A tyrosine in a loop of the target marks one end of this binding site, which also takes in a stretch of helix and a loop containing histidine, proline and glycine. The target is a retrotransposon Copia-like N-terminal domain-containing protein from rosids, possibly a single domain of it.

Target sequence: MAPDNDAKPVDREKSSSTTDRDAYDSTDPYCIHHSDHPGMILASMPLTGDNYSTWSREVRISLSVKNKTGFIDGSIVKPSLTKKPIEYQRWQRCNDMILSWILNSLDPDLANSVIYAETAHEVWTDLKERFS

Starting design, a minibinder of 69 residues: SLRRKLERIIERNKWFLEYLDEDEAEQKAYYARKGLSESPEYKAYREQIKKTRKLAQSQLSEAQRKLAQ

Here is the predicted structure of the unmutated complex.
Amino acid sequence: MAPDNDAKPVDREKSSSTTDRDAYDSTDPYCIHHSDHPGMILASMPLTGDNYSTWSREVRISLSVKNKTGFIDGSIVKPSLTKKPIEYQRWQRCNDMILSWILNSLDPDLANSVIYAETAHEVWTDLKERFS
Amino acid sequence: SLRRKLERIIERNKWFLEYLDEDEAEQKAYYARKGLSESPEYKAYREQIKKTRKLAQSQLSEAQRKLAQ
């Protein structure tokens, strides 16, 4: 929505800098809510191996609320850098953010074992293969 | 290659630091407008961002060190 909106929801916009809702388009998987930051943790306990079933469910639910599950299930594909450079940058920022959230939700030794992965999908697939 | 992977970690964490700077400025302004700069909620946010920044700086520094080897 380019034009600010026909209405004058000034009150809502003034509250938006710390709330989840004002500029967030939940239908756009590349939209990063401004309350989201790289240090977020998506599960109640770090993944240690024995808790994969619970851990993976919590992470999927957390990402579903944020409309980001496509980054871990492969349905959101990395766009062409040369043909769609703006979309590629938006994809990369979301991927980096989600990768950080997943890494923060792992036991430290496990996180170190996947630290060089470049995509959230790659990490998710690796963890599923190891522990599911 | 290891070089390319290290460069990605560096780029990612540089962006995280920029993102955190922008978010912190926005949140500081919001809490100031509401008169809540001393609220427990803002203090908790500040503490979380401090930890997140330290992690990003550490990962950036470590990747830069490895790339220089």
């Amino acid at each position: 929505m380019a034009p600010d909106n026909d209405a004058k929801p000034v009150d809502r916009e003034k509250s938006s800098s710390t709330t989840d809702r004002d500029a967030y388009d939940s239908t756009d998987p590349y939209c990063i809510h401004h309350s989201d930051h790289p240090g977020m943790i998506l599960a109640s306990m770090p993944l240690t191996g024995d808790n994969y079933s619970t851990w993976s469910r919590e992470v999927r639910i957390s990402l579903s609320v944020k409309n980001k599950t496509g980054f871990i299930d492969g349905s959101i594909v990395k766009p062409s850098l040369t043909k769609k450079p703006i979309e590629y940058q938006r994809w990369q920022r979301c991927n980096d953010m989600i990768l950080s959230w997943i890494l923060n939700s792992l036991d430290p030794d496990l996180a170190n074992s996947v630290i060089y992965a470049e995509t959230a999908h790659e990490v998710w697939t690796d963890l599923k293969e190891r522990f599911s | 290659s290891l070089r390319r992977k290290l460069e990605r970690i560096i780029e990612r964490n540089k962006w995280f630091l920029e993102y955190l700077d922008e978010d912190e400025a926005e949140q500081k302004a919001y809490y100031a407008r509401k008169g809540l700069s001393e609220s427990p909620e803002y203090k908790a946010y500040r503490e979380q961002i401090k930890k997140t920044r330290k992690l990003a700086q550490s990962q950036l520094s470590e990747a830069q060190r490895k790339l220089a080897q």

Every structure and outcome here is computed, and none comes from measurement. The tyrosine is the target's Tyr116, and the binder meets the site with two helices. Each variant is built on and compared with the reference, the best design so far, which is initially the starting design.

## Variant 1: leucine 2

Binder Leu2, early in the first helix, rests against target Tyr116. What does p.Leu2Ala do?

Result: Predicted affinity falls sharply, and the edit is dropped. The variant cannot be placed reliably on the target, so its contacts are unknown. Alanine's methyl group is probably too short to cover the ring as leucine does.

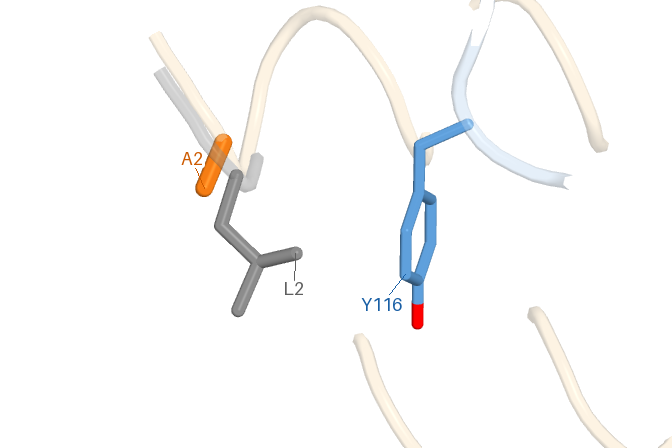
The p.Leu2Ala variant is overlaid on the reference pose beside target Tyr116, with the old side chain gray, the new one orange and the target blue. The close-ups each come from a single predicted structure, whose polar contacts are dashed; the description keeps to bonds found in a majority of the models.

## Variant 2: threonine 52

In the binder's second helix, Thr52 lies against target Pro38 and Gly39. How does p.Thr52His fare?

Result: There is a large fall in predicted affinity, so threonine stays. No dependable model of the complex emerges. A plausible reading is that an imidazole ring is too bulky for a position so close to the target loop.

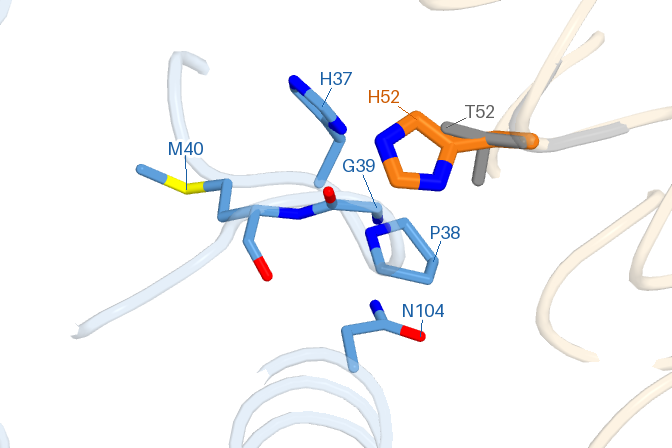
The p.Thr52His variant is superimposed on the reference pose near target His37, Pro38, Gly39, Met40 and Asn104.

## Variant 3: leucine 20

Leu20 of the binder's first helix touches target Pro38. What follows from p.Leu20Phe?

Result: Predicted affinity falls steeply, and leucine is kept. Phenylalanine reaches target Gly39 as well as Pro38, but the binder moves: its Trp15 and Phe16 leave target Met97, and its Thr52 leaves Pro38. The larger side chain seems to gain local contact at the expense of packing nearby.

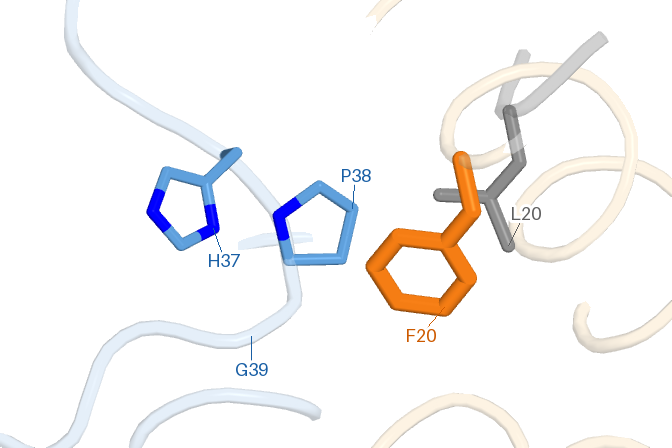
The p.Leu20Phe edit is shown with target His37, Pro38 and Gly39.

## Variant 4: lysine 66

Late in the second helix, binder Lys66 forms a hydrogen bond with target Tyr116. What is the effect of p.Lys66Arg?

Result: The edit brings a large fall in predicted affinity and is discarded. Arginine keeps both the charge and the hydrogen bond, while the binder shifts and its Gln59 meets target Ile115. These contacts do not explain the loss.

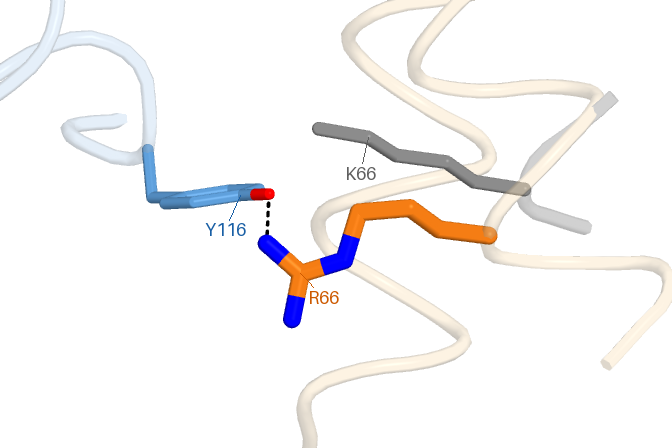
The p.Lys66Arg edit appears beside target Tyr116.

## Variant 5: leucine 6

Binder Leu6 sits a helical turn beyond Leu2 and also leans on target Tyr116. What happens with p.Leu6Ala?

Result: Predicted affinity falls far below that of the reference, which stands. The modelling finds no trustworthy binding arrangement. Together with p.Leu2Ala, this suggests that the tyrosine needs a cluster of sizeable nonpolar side chains, in which neither leucine can cover for the other.

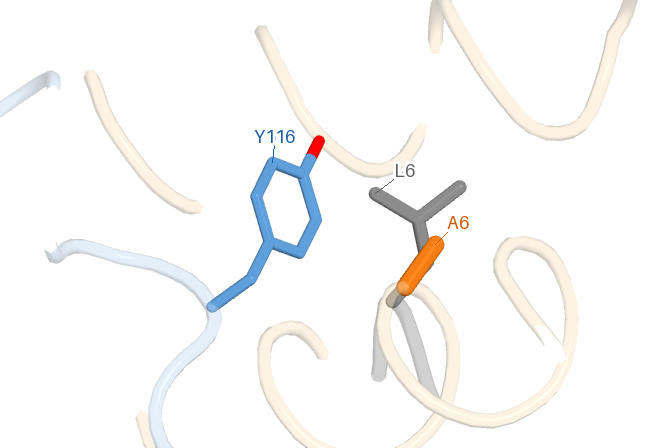
The p.Leu6Ala edit is drawn with target Tyr116.

## Variant 6: tyrosine 19

Tyr19 in the binder's first helix contacts target Ile32, His37, Pro38 and Met97, and hydrogen-bonds to the backbone of target Asp36. How does p.Tyr19Met compare?

Result: Predicted affinity falls heavily, so tyrosine remains. Methionine retains only the Pro38 contact. The binder repositions, making new contacts such as its Asp23 with target His37, but its Phe16 loses target Asp96 and Met97. A flexible thioether apparently cannot replace a broad ring tipped with a hydroxyl.

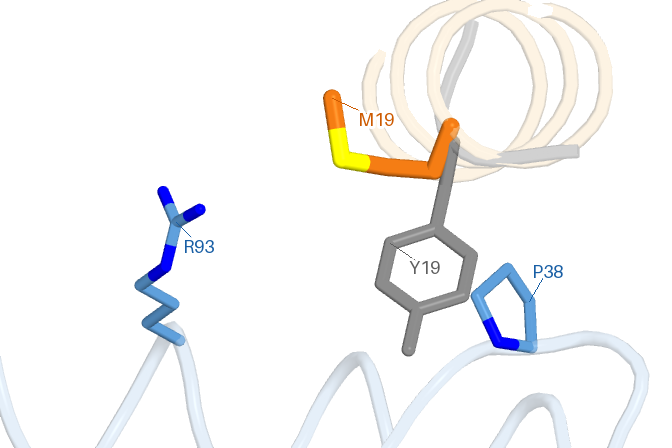
The p.Tyr19Met edit is shown near target Pro38 and Arg93, with the reference binder overlaid on the new pose.

## Variant 7: tryptophan 15

From the first helix, binder Trp15 lies across Arg93, Asp96 and Met97 of the target helix. What does p.Trp15Phe change?

Result: Predicted affinity holds about level, and the reference keeps tryptophan. Phenylalanine touches the same target residues, although binder Phe16 loses target Met97. A single aromatic ring appears sufficient for this surface.

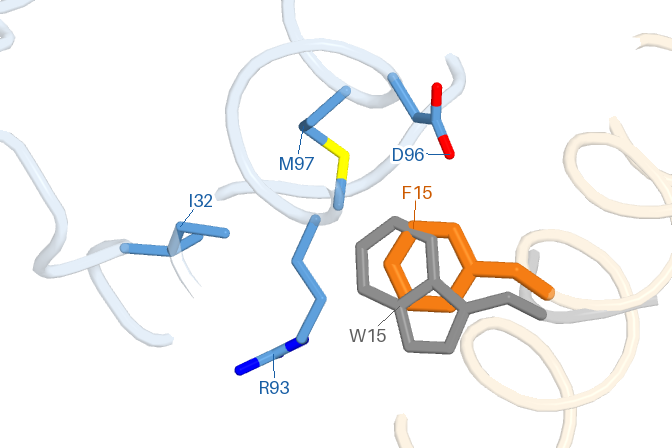
The p.Trp15Phe edit is seen with target Ile32, Arg93, Asp96 and Met97.

## Variant 8: tryptophan 15

At the same binder position, p.Trp15Lys introduces a long, positively charged side chain. What is the outcome?

Result: Predicted affinity falls, and the edit is left behind. Lysine makes no lasting contact with the target. The binder slides, and its Arg4 and Arg8 lose their respective salt bridges to target Glu118 and Asp96, with Arg8 pairing with Glu118 instead. Lysine probably lacks the flat face that lets either aromatic residue settle on the target helix.

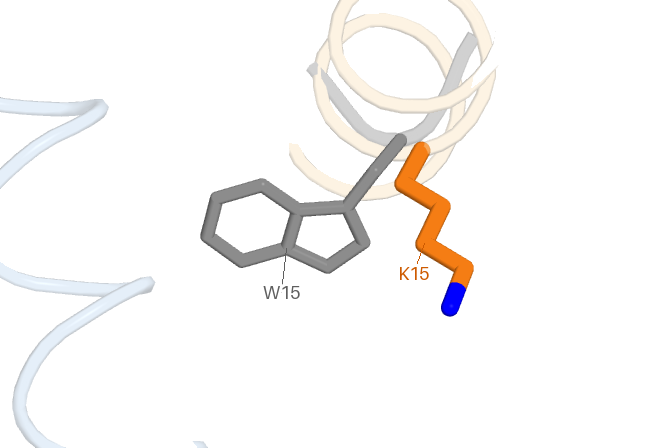
The p.Trp15Lys edit is shown with the reference binder fitted to the new pose and no target residue near enough to draw.

## Variant 9: isoleucine 49

Binder Ile49, in the second helix, touches target His37. How does the design respond to p.Ile49Leu?

Result: A steep fall in predicted affinity leaves isoleucine in place. Leucine has no stable target contact, and in the altered pose binder Gln48 loses target His37 and binder Thr52 loses target Pro38, though both find other partners. Since the two side chains are isomers, the position of the branch probably matters to the fit.

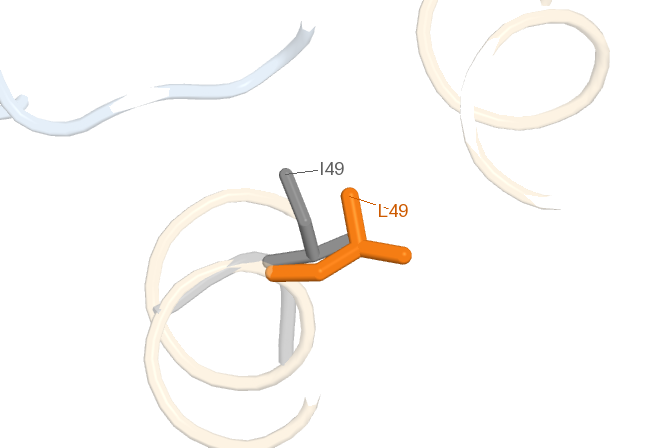
The p.Ile49Leu edit appears with the reference binder overlaid on the new pose and no target residue within drawing range.

## Variant 10: phenylalanine 16

Phe16 in the binder's first helix sits among target Pro38, Asp96, Met97 and Ser100. What comes of p.Phe16Tyr?

Result: Predicted affinity rises sharply, and this variant becomes the reference. The ring gives up Met97 but keeps its other partners, and tyrosine adds a hydrogen bond to the backbone of target Asp96. As the pose adjusts, binder Arg12 bonds to the backbone of target Ile115, and binder Glu22 reaches target Lys14 and Ser15. The hydroxyl plausibly anchors the ring, though the contacts elsewhere may also contribute.

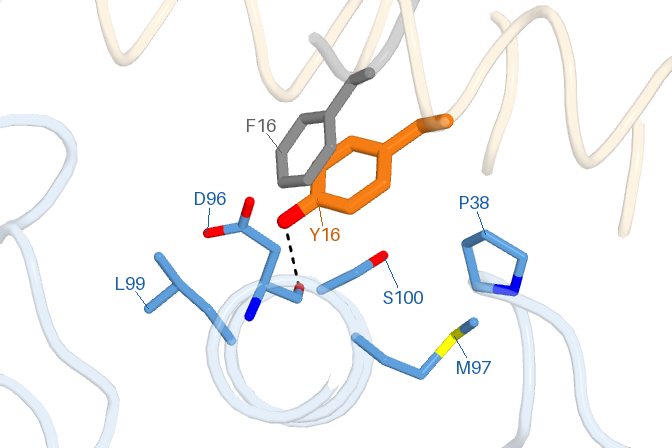
The p.Phe16Tyr edit is shown among target Pro38, Asp96, Met97, Leu99 and Ser100.

## Variant 11: glutamate 62

Binder Glu62, in the second helix, has no persistent partner on the target. What does p.Glu62Phe do?

Result: Predicted affinity rises, giving a new reference that carries both Tyr16 and Phe62. The new ring lies against target Ile115 and Tyr116, and binder Leu55 meets target Ala111 as the pose changes. Covering this largely nonpolar patch seems to outweigh the loss of binder Glu22's recent contacts and of the hydrogen bond from binder Lys66 to Tyr116.

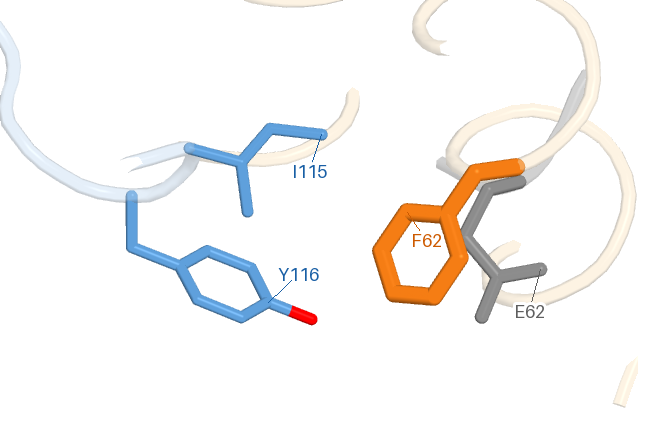
The p.Glu62Phe edit is drawn beside target Ile115 and Tyr116.

## Variant 12: threonine 52

Binder Thr52 now touches target Asn104 in addition to Pro38 and Gly39. How does p.Thr52Ser fare?

Result: Predicted affinity falls greatly, and threonine is retained. Serine hydrogen-bonds to Asn104 but loses the packing. The binder also moves, breaking the bonds from its Arg12 and Tyr16 to the target backbone. With histidine also disfavored, the position seems to need threonine's compact shape, methyl group included.

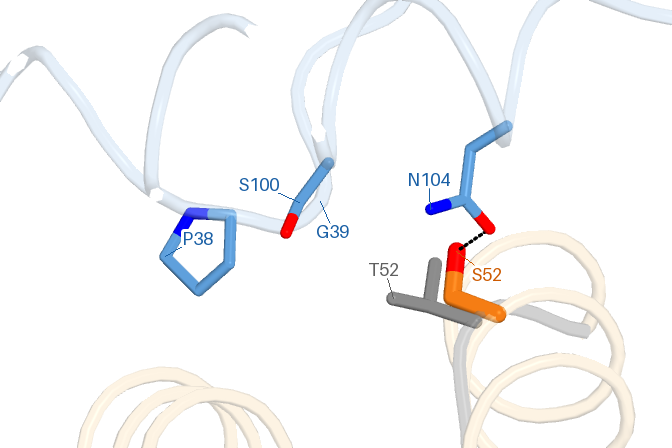
The p.Thr52Ser edit appears with target Pro38, Gly39, Ser100 and Asn104.

## Variant 13: glutamate 22

In the current reference, Glu22 of the binder's first helix makes no consistent target contact. What follows when p.Glu22Lys reverses its charge?

Result: Predicted affinity is essentially unchanged, and the edit is not adopted. The pose moves, but lysine finds no regular partner either, which probably explains why both charges are tolerated.

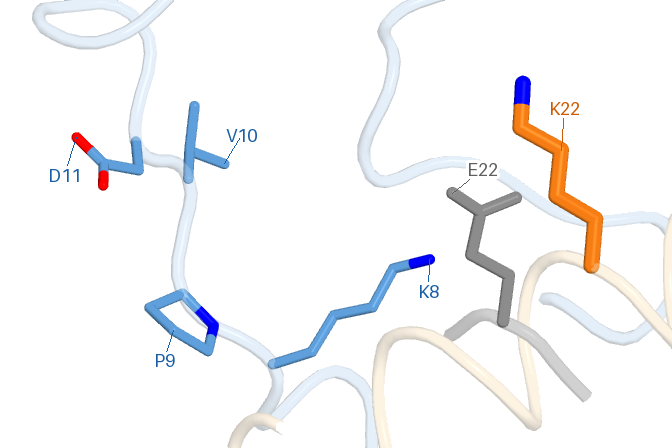
The p.Glu22Lys edit is shown with target Lys8, Pro9, Val10 and Asp11.

## Variant 14: lysine 66

Binder Lys66 now only grazes target Tyr116. What is the effect of p.Lys66Asn?

Result: The variant roughly matches the reference in predicted affinity, and lysine stays. The shorter, neutral asparagine does not engage the target. With the lysine's hydrogen bond already gone, there may be little to lose, although this leaves arginine's cost in the starting design unexplained.

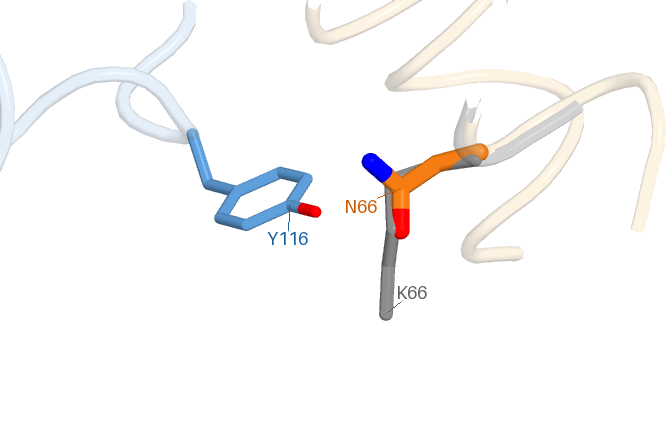
The p.Lys66Asn edit is seen near target Tyr116.

## Variant 15: tryptophan 15

Binder Trp15 now rests on target Asp96 and Met97. What happens with p.Trp15Ser?

Result: Predicted affinity falls a long way, so tryptophan is kept. Serine loses hold of the target helix. In the shifted complex, binder Tyr16 bonds to the backbone of target Pro38 instead of Asp96, and binder Arg12 loses its bond to target Ile115. Alongside the phenylalanine and lysine variants, this suggests that an aromatic ring here helps seat the first helix.

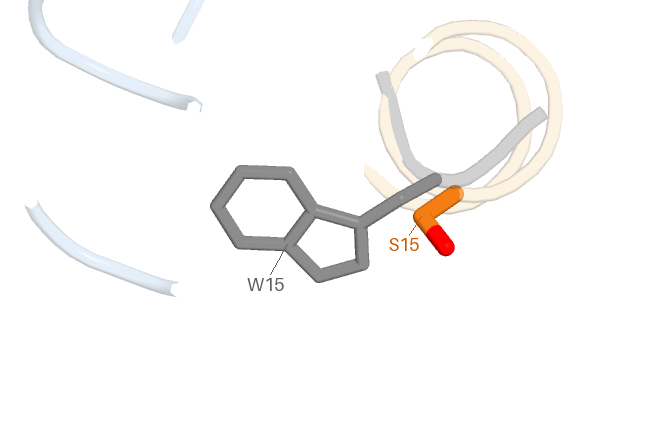
The p.Trp15Ser edit is shown with the reference binder superimposed on the new pose and no target residue close enough to include.

## Variant 16: lysine 5

Lys5 in the binder's first helix lies against target Tyr116 and Glu118. How does p.Lys5Glu compare?

Result: Predicted affinity stays about the same, and the reference stands. Glutamate still touches Tyr116. The binder shifts and loses the salt bridges of its Arg4 and Arg8, while its Arg8 and Arg12 gain hydrogen bonds to the backbone of target Tyr116 and Ala117, respectively. These gains and losses may roughly cancel.

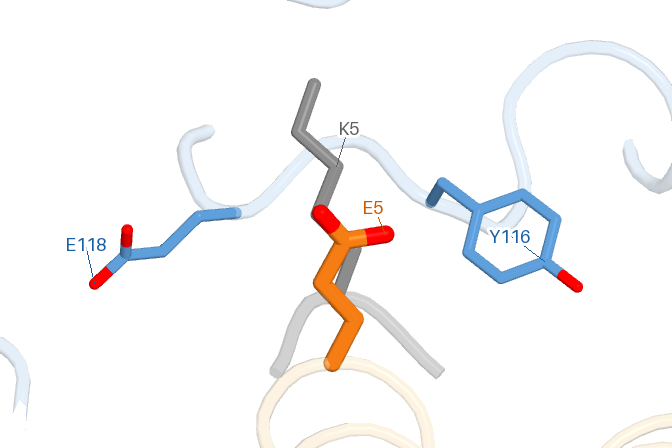
The p.Lys5Glu edit is drawn with target Tyr116 and Glu118.

## What this target wants

The best design is variant 11, which combines p.Phe16Tyr and p.Glu62Phe. Its predicted affinity is far above that of the starting design, and its interface is modelled with confidence.

Final sequence: SLRRKLERIIERNKWYLEYLDEDEAEQKAYYARKGLSESPEYKAYREQIKKTRKLAQSQLSFAQRKLAQ

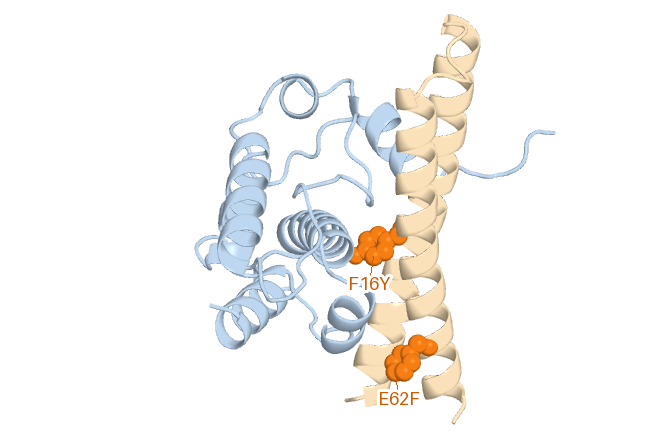
The whole final complex shows the target in pale blue and the binder in pale orange, with the side chains from p.Phe16Tyr and p.Glu62Phe as orange spheres.

Around target Ile115 and Tyr116, the predictions favor generous nonpolar cover from binder Leu2, Leu6 and Phe62, alongside the untested Ile9. Along the target helix and the adjacent loop, they favor aromatic binder residues: tryptophan or phenylalanine at position 15, and tyrosines at 16 and 19, which combine ring packing with hydrogen bonds to the target backbone. Near target His37, Pro38 and Gly39, exact shape appears to matter, with binder Leu20, Ile49 and Thr52 preferred over every replacement tried.

Charge reversal at binder position 5 or 22 makes little predicted difference, as does asparagine at 66 in the best design. The predictions argue against trimming binder Leu2 or Leu6, removing the ring at 15 or 19, adding bulk at 20 or 52, and assuming that a conservative edit such as p.Ile49Leu, p.Thr52Ser or p.Lys66Arg is harmless.